Scientist: What is the target, and where does the binder sit?

Colleague: It is a lipocalin-like domain-containing protein from Flavobacteriaceae, possibly just one domain of it. A helical, 77-residue minibinder lies against its methionine-rich strands, the neighbouring loops and a short helix. Nothing here is measured: all structures and binding changes are a model's predictions.

Scientist: The target sequence is: MKNLKIILLALTLGLTTLTSCSSDDNSSDNQVQPQPQNELLGKWDLEKVDMKMVIDGEIMMDEKDVPVKQTGLINQYEFFADNTMKYYIYNPASGTTPATEESGEGTYVRNGDQLTFTITNGNTFTIELLDSNNLHLNIFQEETVEGVNYIMDMTQKFVKLK

The starting binder is: MINREEIREKIKEAFPDYPITPDFIEAVEVVVELMESRSESTAERLIEFFASNLPGAGGEFFIRLFSAAYELVKKRE

Co-folded model of the target and the binder:
């Protein structure tokens, strides 16, 4: 792909027949073609969260785009081609709760839009958006504890770090 | 009785830069009422359930929010 050497092409047209284009097609090419990009690979930083909580059928919380990064919280994941991953989580001090900081390594498995990490007890997330700059991971949990039904539906919205 | 101004002050203490909205205060008020209506051990289990099922710093924000709400409930006792 290289298309737009156009760049240059547009510049020269008026002047000489240079050419440059020689024919290039050569290129079948001993050159290694770029592999399709795996957009998941790289480092991601949590920006915002959607949270829906339903308790015994009543919606107790349904907040969108909660700007968690603006509170000083940091959550970063980095995914590598060998199926390893790294994480970093920082929570600033809050009231009488001291700041906490944790980092480590793990593995991940991706199967289509399902993404499972070892660092979260094997929780499986659904990838709801993945492009070169955005990763949205959803987790849905439902449980009955002491006769009360809880549903949590959280989407973590990450942006790519360069 | 815990009122919305107390909730707002507690959220501001916990998250000074968070843009608090009236709807967010109402959501926290529902959580506080839930915690007030249950035994202390049940409220603690609710927080533990959230902590076990809300991974990452996104989950930690809500765990700390719920913990702040629980502090309001315990303080009244």

Each variant is compared with the incumbent, the best design so far. What about the binder swaps Ala57Trp and Phe61Leu together?

Colleague: Both are in helix 4. Ala57 touches target Leu73 and Asn75, with a backbone hydrogen bond to the latter, while Phe61 rests against target Val66, Val68, Thr71 and Leu73. Computed binding goes down, and no reliable pose emerges. Tryptophan may be too bulky there, but the swaps' effects cannot be separated.

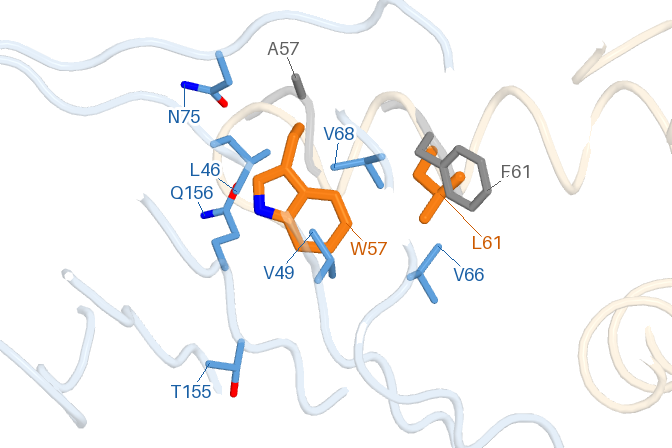
Ala57Trp and Phe61Leu overlaid on the earlier pose near target Val66, Val68 and Asn75, with old side chains gray, new ones orange and target residues blue. In every panel, a dashed line is a polar contact in that particular model; the text goes by what most predictions agree on, which may be fewer bonds.

Scientist: What does Leu34Phe do?

Colleague: Leu34, in helix 2, leans on target Ile55. Computed binding goes up, making this the incumbent. Phenylalanine keeps that contact and reaches target Met60, so the larger ring probably covers more of this hydrophobic patch.

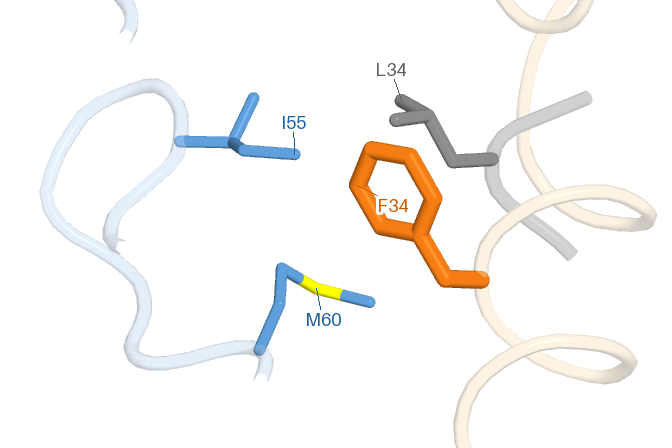
Leu34Phe beside target Ile55 and Met60.

Scientist: And Glu13Lys with Tyr18Asn?

Colleague: Glu13, in helix 1, hydrogen-bonds backbone to backbone with target Gly95, and the loop residue Tyr18 lies against target Pro67, Gln70 and Thr71. Computed binding falls sharply. The variant cannot be placed with confidence, so the cause could be the charge reversal, the polar asparagine or both.

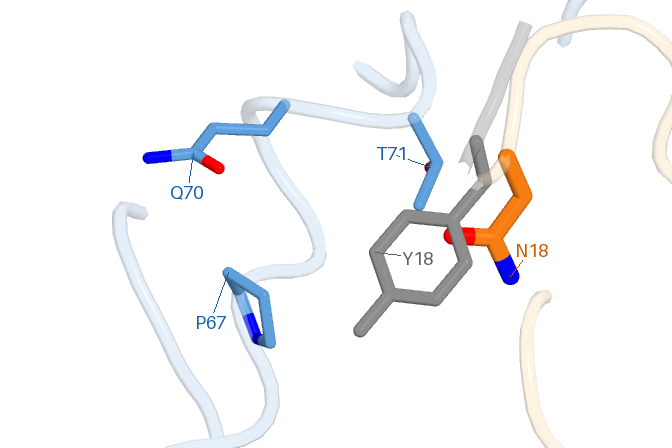
Tyr18Asn with target Pro67, Gln70 and Thr71.

Scientist: How does Phe61Leu fare alone?

Colleague: The ring spans target Val66, Val68, Thr71 and Leu73. With leucine, computed binding holds about level, and the incumbent stays. Of those partners only Val66 and Leu73 remain, though new contacts elsewhere may compensate. This suggests tryptophan is the trouble in the earlier pair, although the backgrounds differ.

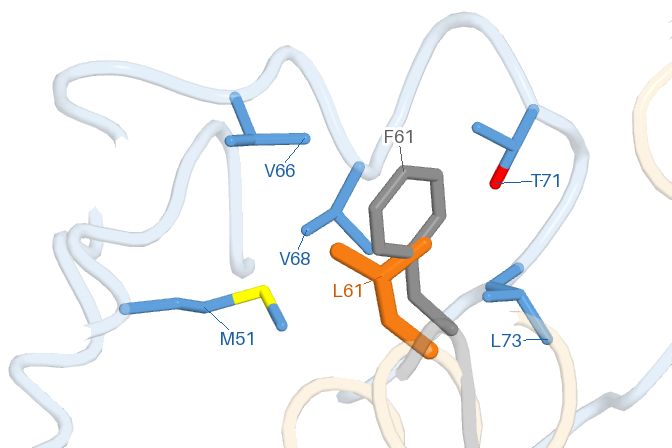
Phe61Leu among target Val66, Val68, Thr71 and Leu73.

Scientist: What about Gly56Ala?

Colleague: This glycine, in the loop before helix 4, only grazes target Asn75 and Ile89. Computed binding is essentially unchanged, so glycine stays. The added methyl finds no firmer contact, and binder Ala57 loses its backbone hydrogen bond to target Asn75.

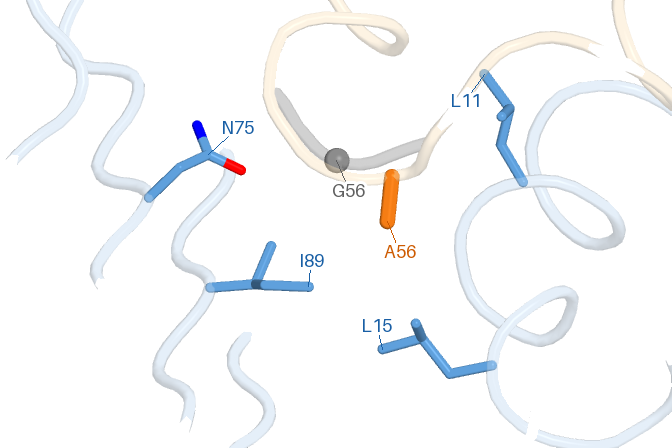
Gly56Ala near target Asn75 and Ile89.

Scientist: Suppose Phe34Ile comes with Glu60Phe?

Colleague: Phe34 covers target Ile55 and Met60, while Glu60, in helix 4, meets target Leu73 and Asn91. The pair lowers computed binding and leaves no trustworthy pose. Giving up one ring or crowding in another could be responsible.

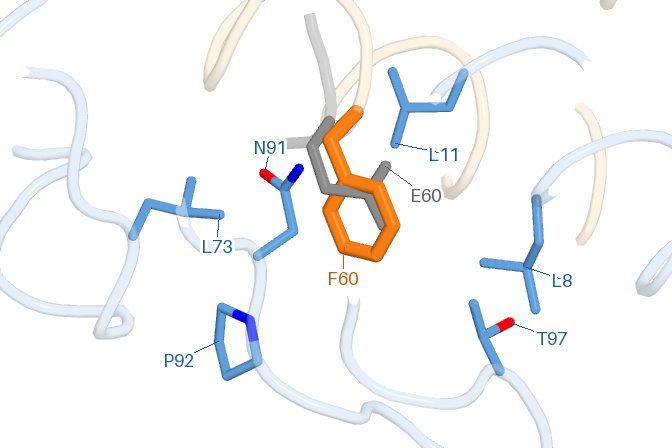
Glu60Phe near target Leu73, Asn91 and Pro92.

Scientist: And Ser41Val plus Leu54Val?

Colleague: Both sit in loops. Ser41 has no steady partner, and Leu54 touches target Met51, Met152 and Met154. Computed binding rises, and both swaps carry forward. Val41 reaches target Ile55, while Val54 keeps Met152 and Met154 but lets go of Met51. Extra hydrophobic cover around Ile55 is a plausible reason, though neither swap is isolated.

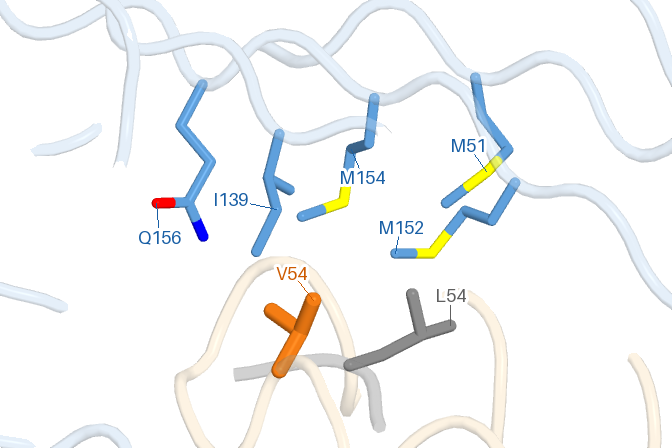
Leu54Val with target Met51, Met152 and Met154.

Scientist: What happens with Arg38Lys?

Colleague: Arg38, in a loop, forms salt bridges with target Asp56 and Glu58. Computed binding drops. The binder adopts a different pose, with lysine bridging only to Glu58 and touching target Met60. Arginine's broad charged group probably spans the neighbouring acids better than lysine's compact tip.

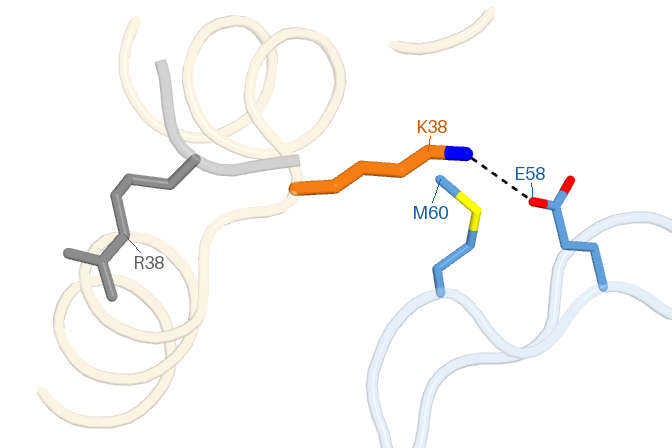
Arg38Lys by target Glu58 and Met60, with the old binder overlaid on the new pose.

Scientist: How about Glu26Arg and Ser52Lys?

Colleague: Glu26, in helix 2, makes no lasting contact, and Ser52, in helix 3, just brushes target Asn123. Computed binding goes up, and the incumbent takes both. Lys52 forms a salt bridge with target Glu143, while Arg26 has no steady partner. The bridge may explain it, but both swaps also make the binder more positive opposite an acidic surface.

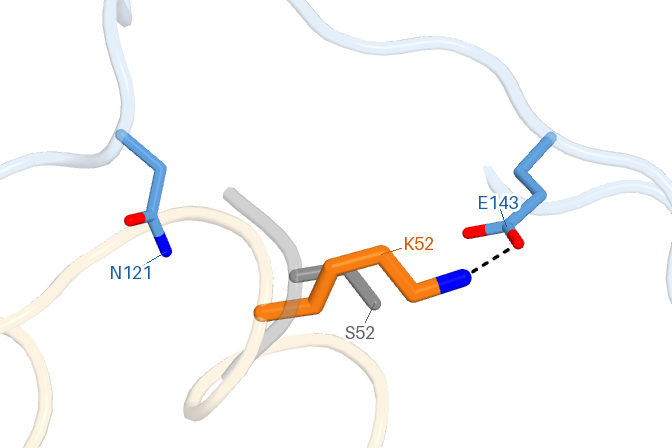
Ser52Lys with target Asn121 and Glu143.

Scientist: What of Asn53His with Gly56Thr?

Colleague: Asn53, in helix 3, rests on target Gln141, and Gly56 skims target Asn75 and Ile89. Here computed binding declines. The pose changes, leaving histidine without a steady contact and threonine only glancing off target residues such as Tyr87 and Thr120. A branched residue might strain the loop, but histidine could equally be at fault.

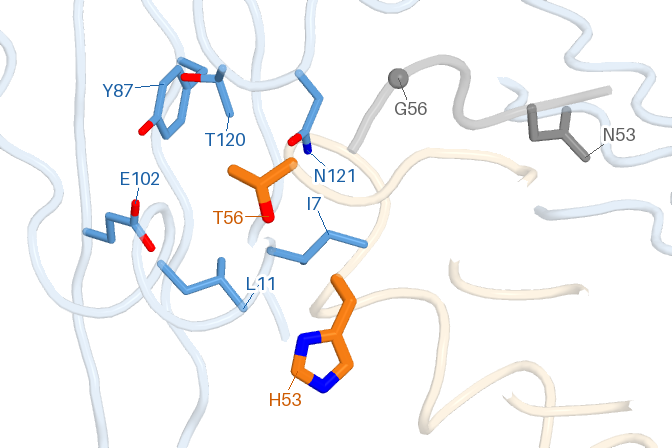
Gly56Thr and Asn53His near target Tyr87, Glu102 and Thr120, with the old binder overlaid on the new pose.

Scientist: And Ala27Ile?

Colleague: Ala27, in helix 2, scarcely reaches target Glu63. The swap raises computed binding and is kept. Isoleucine settles against Glu63, and binder Arg26 now forms a salt bridge with that same glutamate. The larger side chain may support the glutamate's carbon stem while arginine meets its charge.

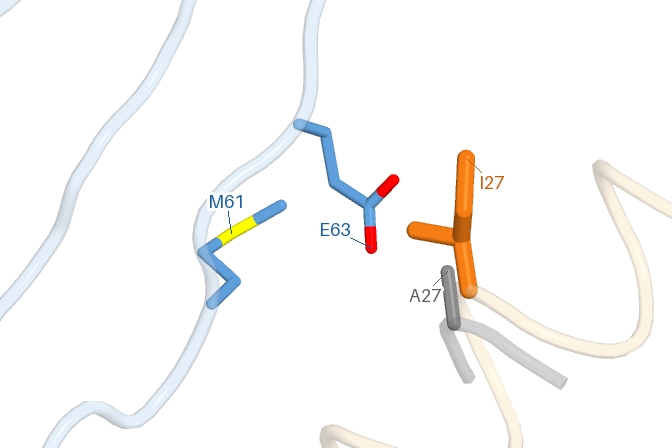
Ala27Ile beside target Met61 and Glu63.

Scientist: What do Ala14Gly and Phe49Trp do?

Colleague: Ala14, in helix 1, makes a backbone hydrogen bond to target Ser94. Phe49, in helix 3, nestles among target Met53, Glu143, Tyr150 and Met152. Computed binding goes down steeply. Glycine loses the Ser94 bond, and tryptophan hydrogen-bonds to Glu143 but leaves Met53 and Tyr150. A loosened helix and an oversized ring are both plausible causes.

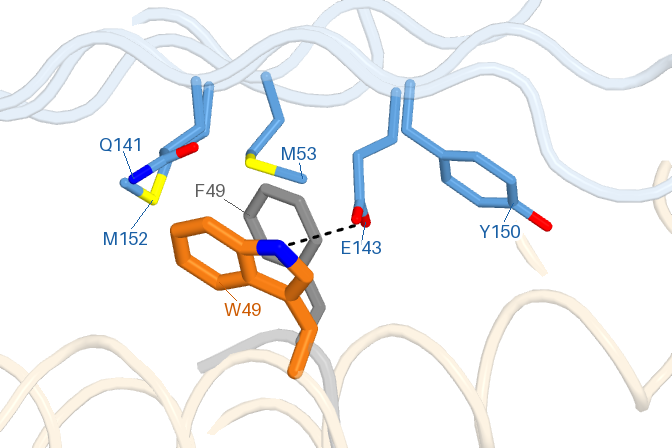
Phe49Trp among target Met53, Glu143, Tyr150 and Met152.

Scientist: And Leu46Trp with Ala57Asn?

Colleague: Leu46, in helix 3, contacts target Met60 and Tyr150, and Ala57 sits against target Leu73 and Asn75. There is a large fall in computed binding. Yet tryptophan touches target Met53, Ile55 and Tyr150, and asparagine hydrogen-bonds to target Asn91 and the backbones of Ile74 and Tyr90. These contacts do not explain the loss.

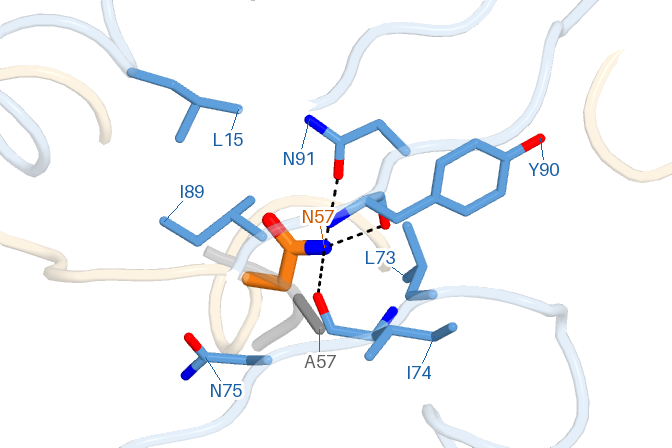
Ala57Asn with target Leu73, Ile74, Asn75, Tyr90 and Asn91.

Scientist: What about Tyr18Ala?

Colleague: The tyrosine lies across target Pro67, Gln70 and Thr71. Computed binding climbs, giving a new incumbent. Alanine retains only Thr71, but binder Pro16 and Pro19 now meet target Ala93 and Gln70 respectively. Removing the ring may let the loop settle closer, so its absence alone is unlikely to explain the earlier variant containing Tyr18Asn.

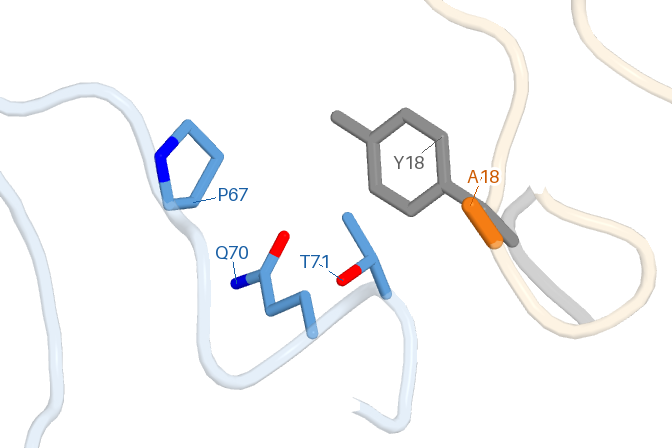
Tyr18Ala beside target Pro67, Gln70 and Thr71.

Scientist: How do Thr21Ala and Gly56Asn fare?

Colleague: The loop residue Thr21 has no regular partner, and Gly56 is at the fringe of target Asn75 and Ile89. Computed binding hardly moves, so neither is kept. Alanine touches target Pro67, and asparagine hydrogen-bonds to target Tyr77 and Gln156. Losses elsewhere, including binder Ala14's bond to target Ser94, may offset those gains.

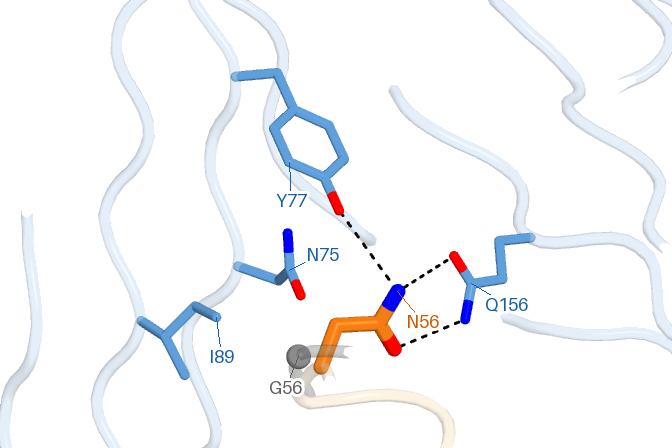
Gly56Asn with target Asn75, Tyr77, Ile89 and Gln156.

Scientist: And Val31Leu together with Arg45Asn?

Colleague: Val31, in helix 2, lightly brushes target Met61. Arg45, in helix 3, touches target Val145 and forms a salt bridge with Glu146. Computed binding plunges. In the altered pose, leucine only grazes target Met53 and asparagine has no steady partner. The lost salt bridge is a reasonable suspect, though leucine may contribute.

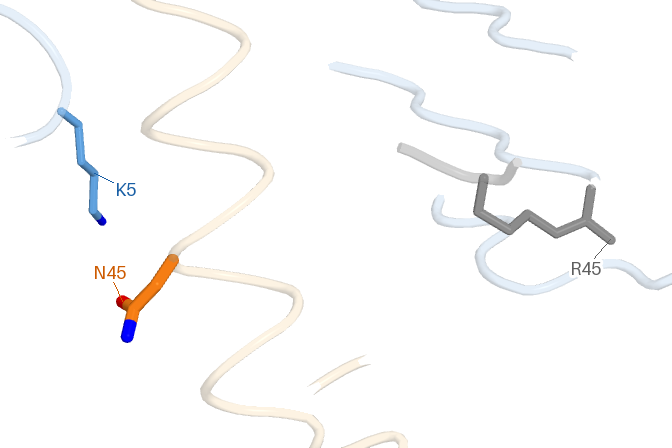
Arg45Asn and target Lys5, with the old binder overlaid on the new pose.

Scientist: What does Arg45Lys do?

Colleague: It replaces the same arginine beside target Val145 and Glu146. Computed binding stays about the same, and the incumbent keeps arginine. Lysine gives up Val145 but preserves the salt bridge, suggesting that charge is what counts here.

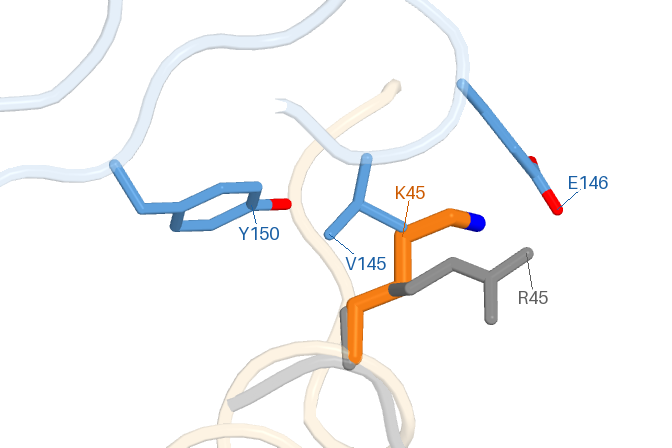
Arg45Lys near target Val145, Glu146 and Tyr150.

Scientist: And Phe61Leu on the present incumbent?

Colleague: Phe61 still contacts target Val66, Val68, Thr71 and Leu73. This time computed binding goes down. The pose shifts, leucine merely skims target Leu9, and binder Arg38 loses its bridge to target Asp56. Since the same swap is neutral earlier, the intervening changes seem to make the pose more dependent on the ring.

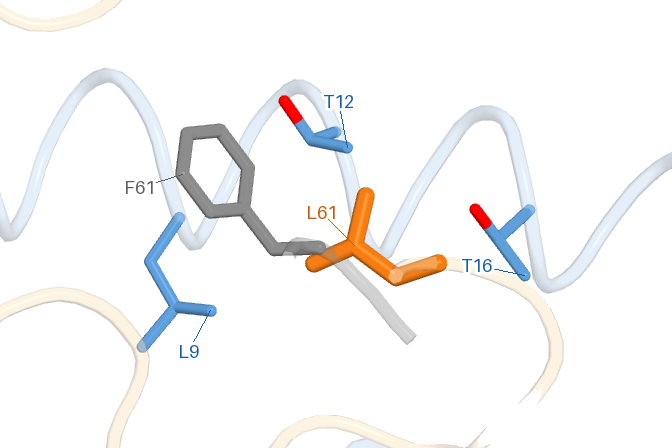
Phe61Leu near target Leu9, Thr12 and Thr16, with the old binder overlaid on the new pose.

Scientist: What about Asp17Lys?

Colleague: Asp17, in the loop after helix 1, makes only faint contact with target Gln70, Thr71 and Pro92. Computed binding is roughly steady, so aspartate stays. Lysine rests against Pro92 without forming a salt bridge, which suggests charge matters little here.

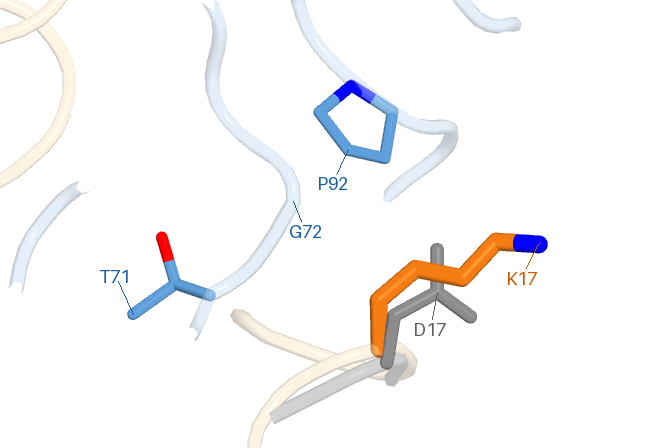
Asp17Lys with target Thr71, Gly72 and Pro92.

Scientist: Which design is best overall?

Colleague: The one carrying Tyr18Ala, Glu26Arg, Ala27Ile, Leu34Phe, Ser41Val, Ser52Lys and Leu54Val. Its computed binding is far above the start's, and its interface is predicted with confidence. Its sequence is: MINREEIREKIKEAFPDAPITPDFIRIVEVVVEFMESRSEVTAERLIEFFAKNVPGAGGEFFIRLFSAAYELVKKRE

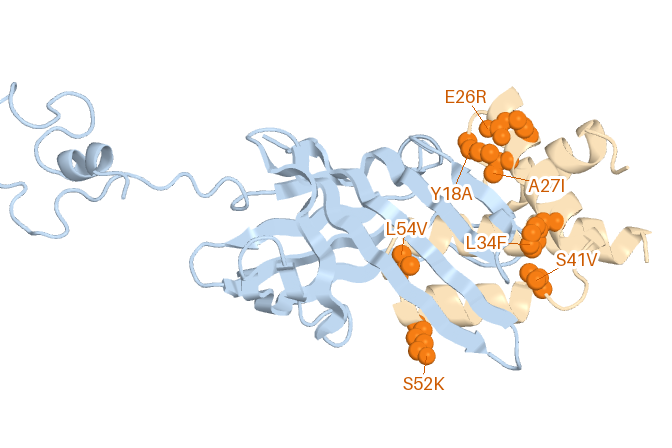
The final complex, with the target pale blue, the binder pale orange and side chains that differ from the start as orange spheres.

Scientist: So what does this target want from a binder?

Colleague: The predictions favor a hydrophobic centre with positive charges around it. Binder Phe49, Phe50, Val54, Phe62 and Phe66 cover the target's methionine-rich strands, Phe34 and Val41 gather around target Ile55, and Phe61 holds the patch around target Val68 and Leu73.

At the rim, binder Arg26, supported by Ile27, pairs with target Glu63, and Lys52 with target Glu143. Binder position 38 does better with arginine opposite target Asp56 and Glu58, whereas position 45 accepts arginine or lysine opposite target Glu146. Small residues suit binder positions 18 and 57, and no variant enlarging Gly56 comes out ahead.

The predictions argue against shrinking Phe61 in the later design. From paired swaps only, they also discourage tryptophan at binder positions 46, 49 or 57, glycine at 14 and losing the charge at 45. Added hydrogen bonds alone are no promise of higher computed binding.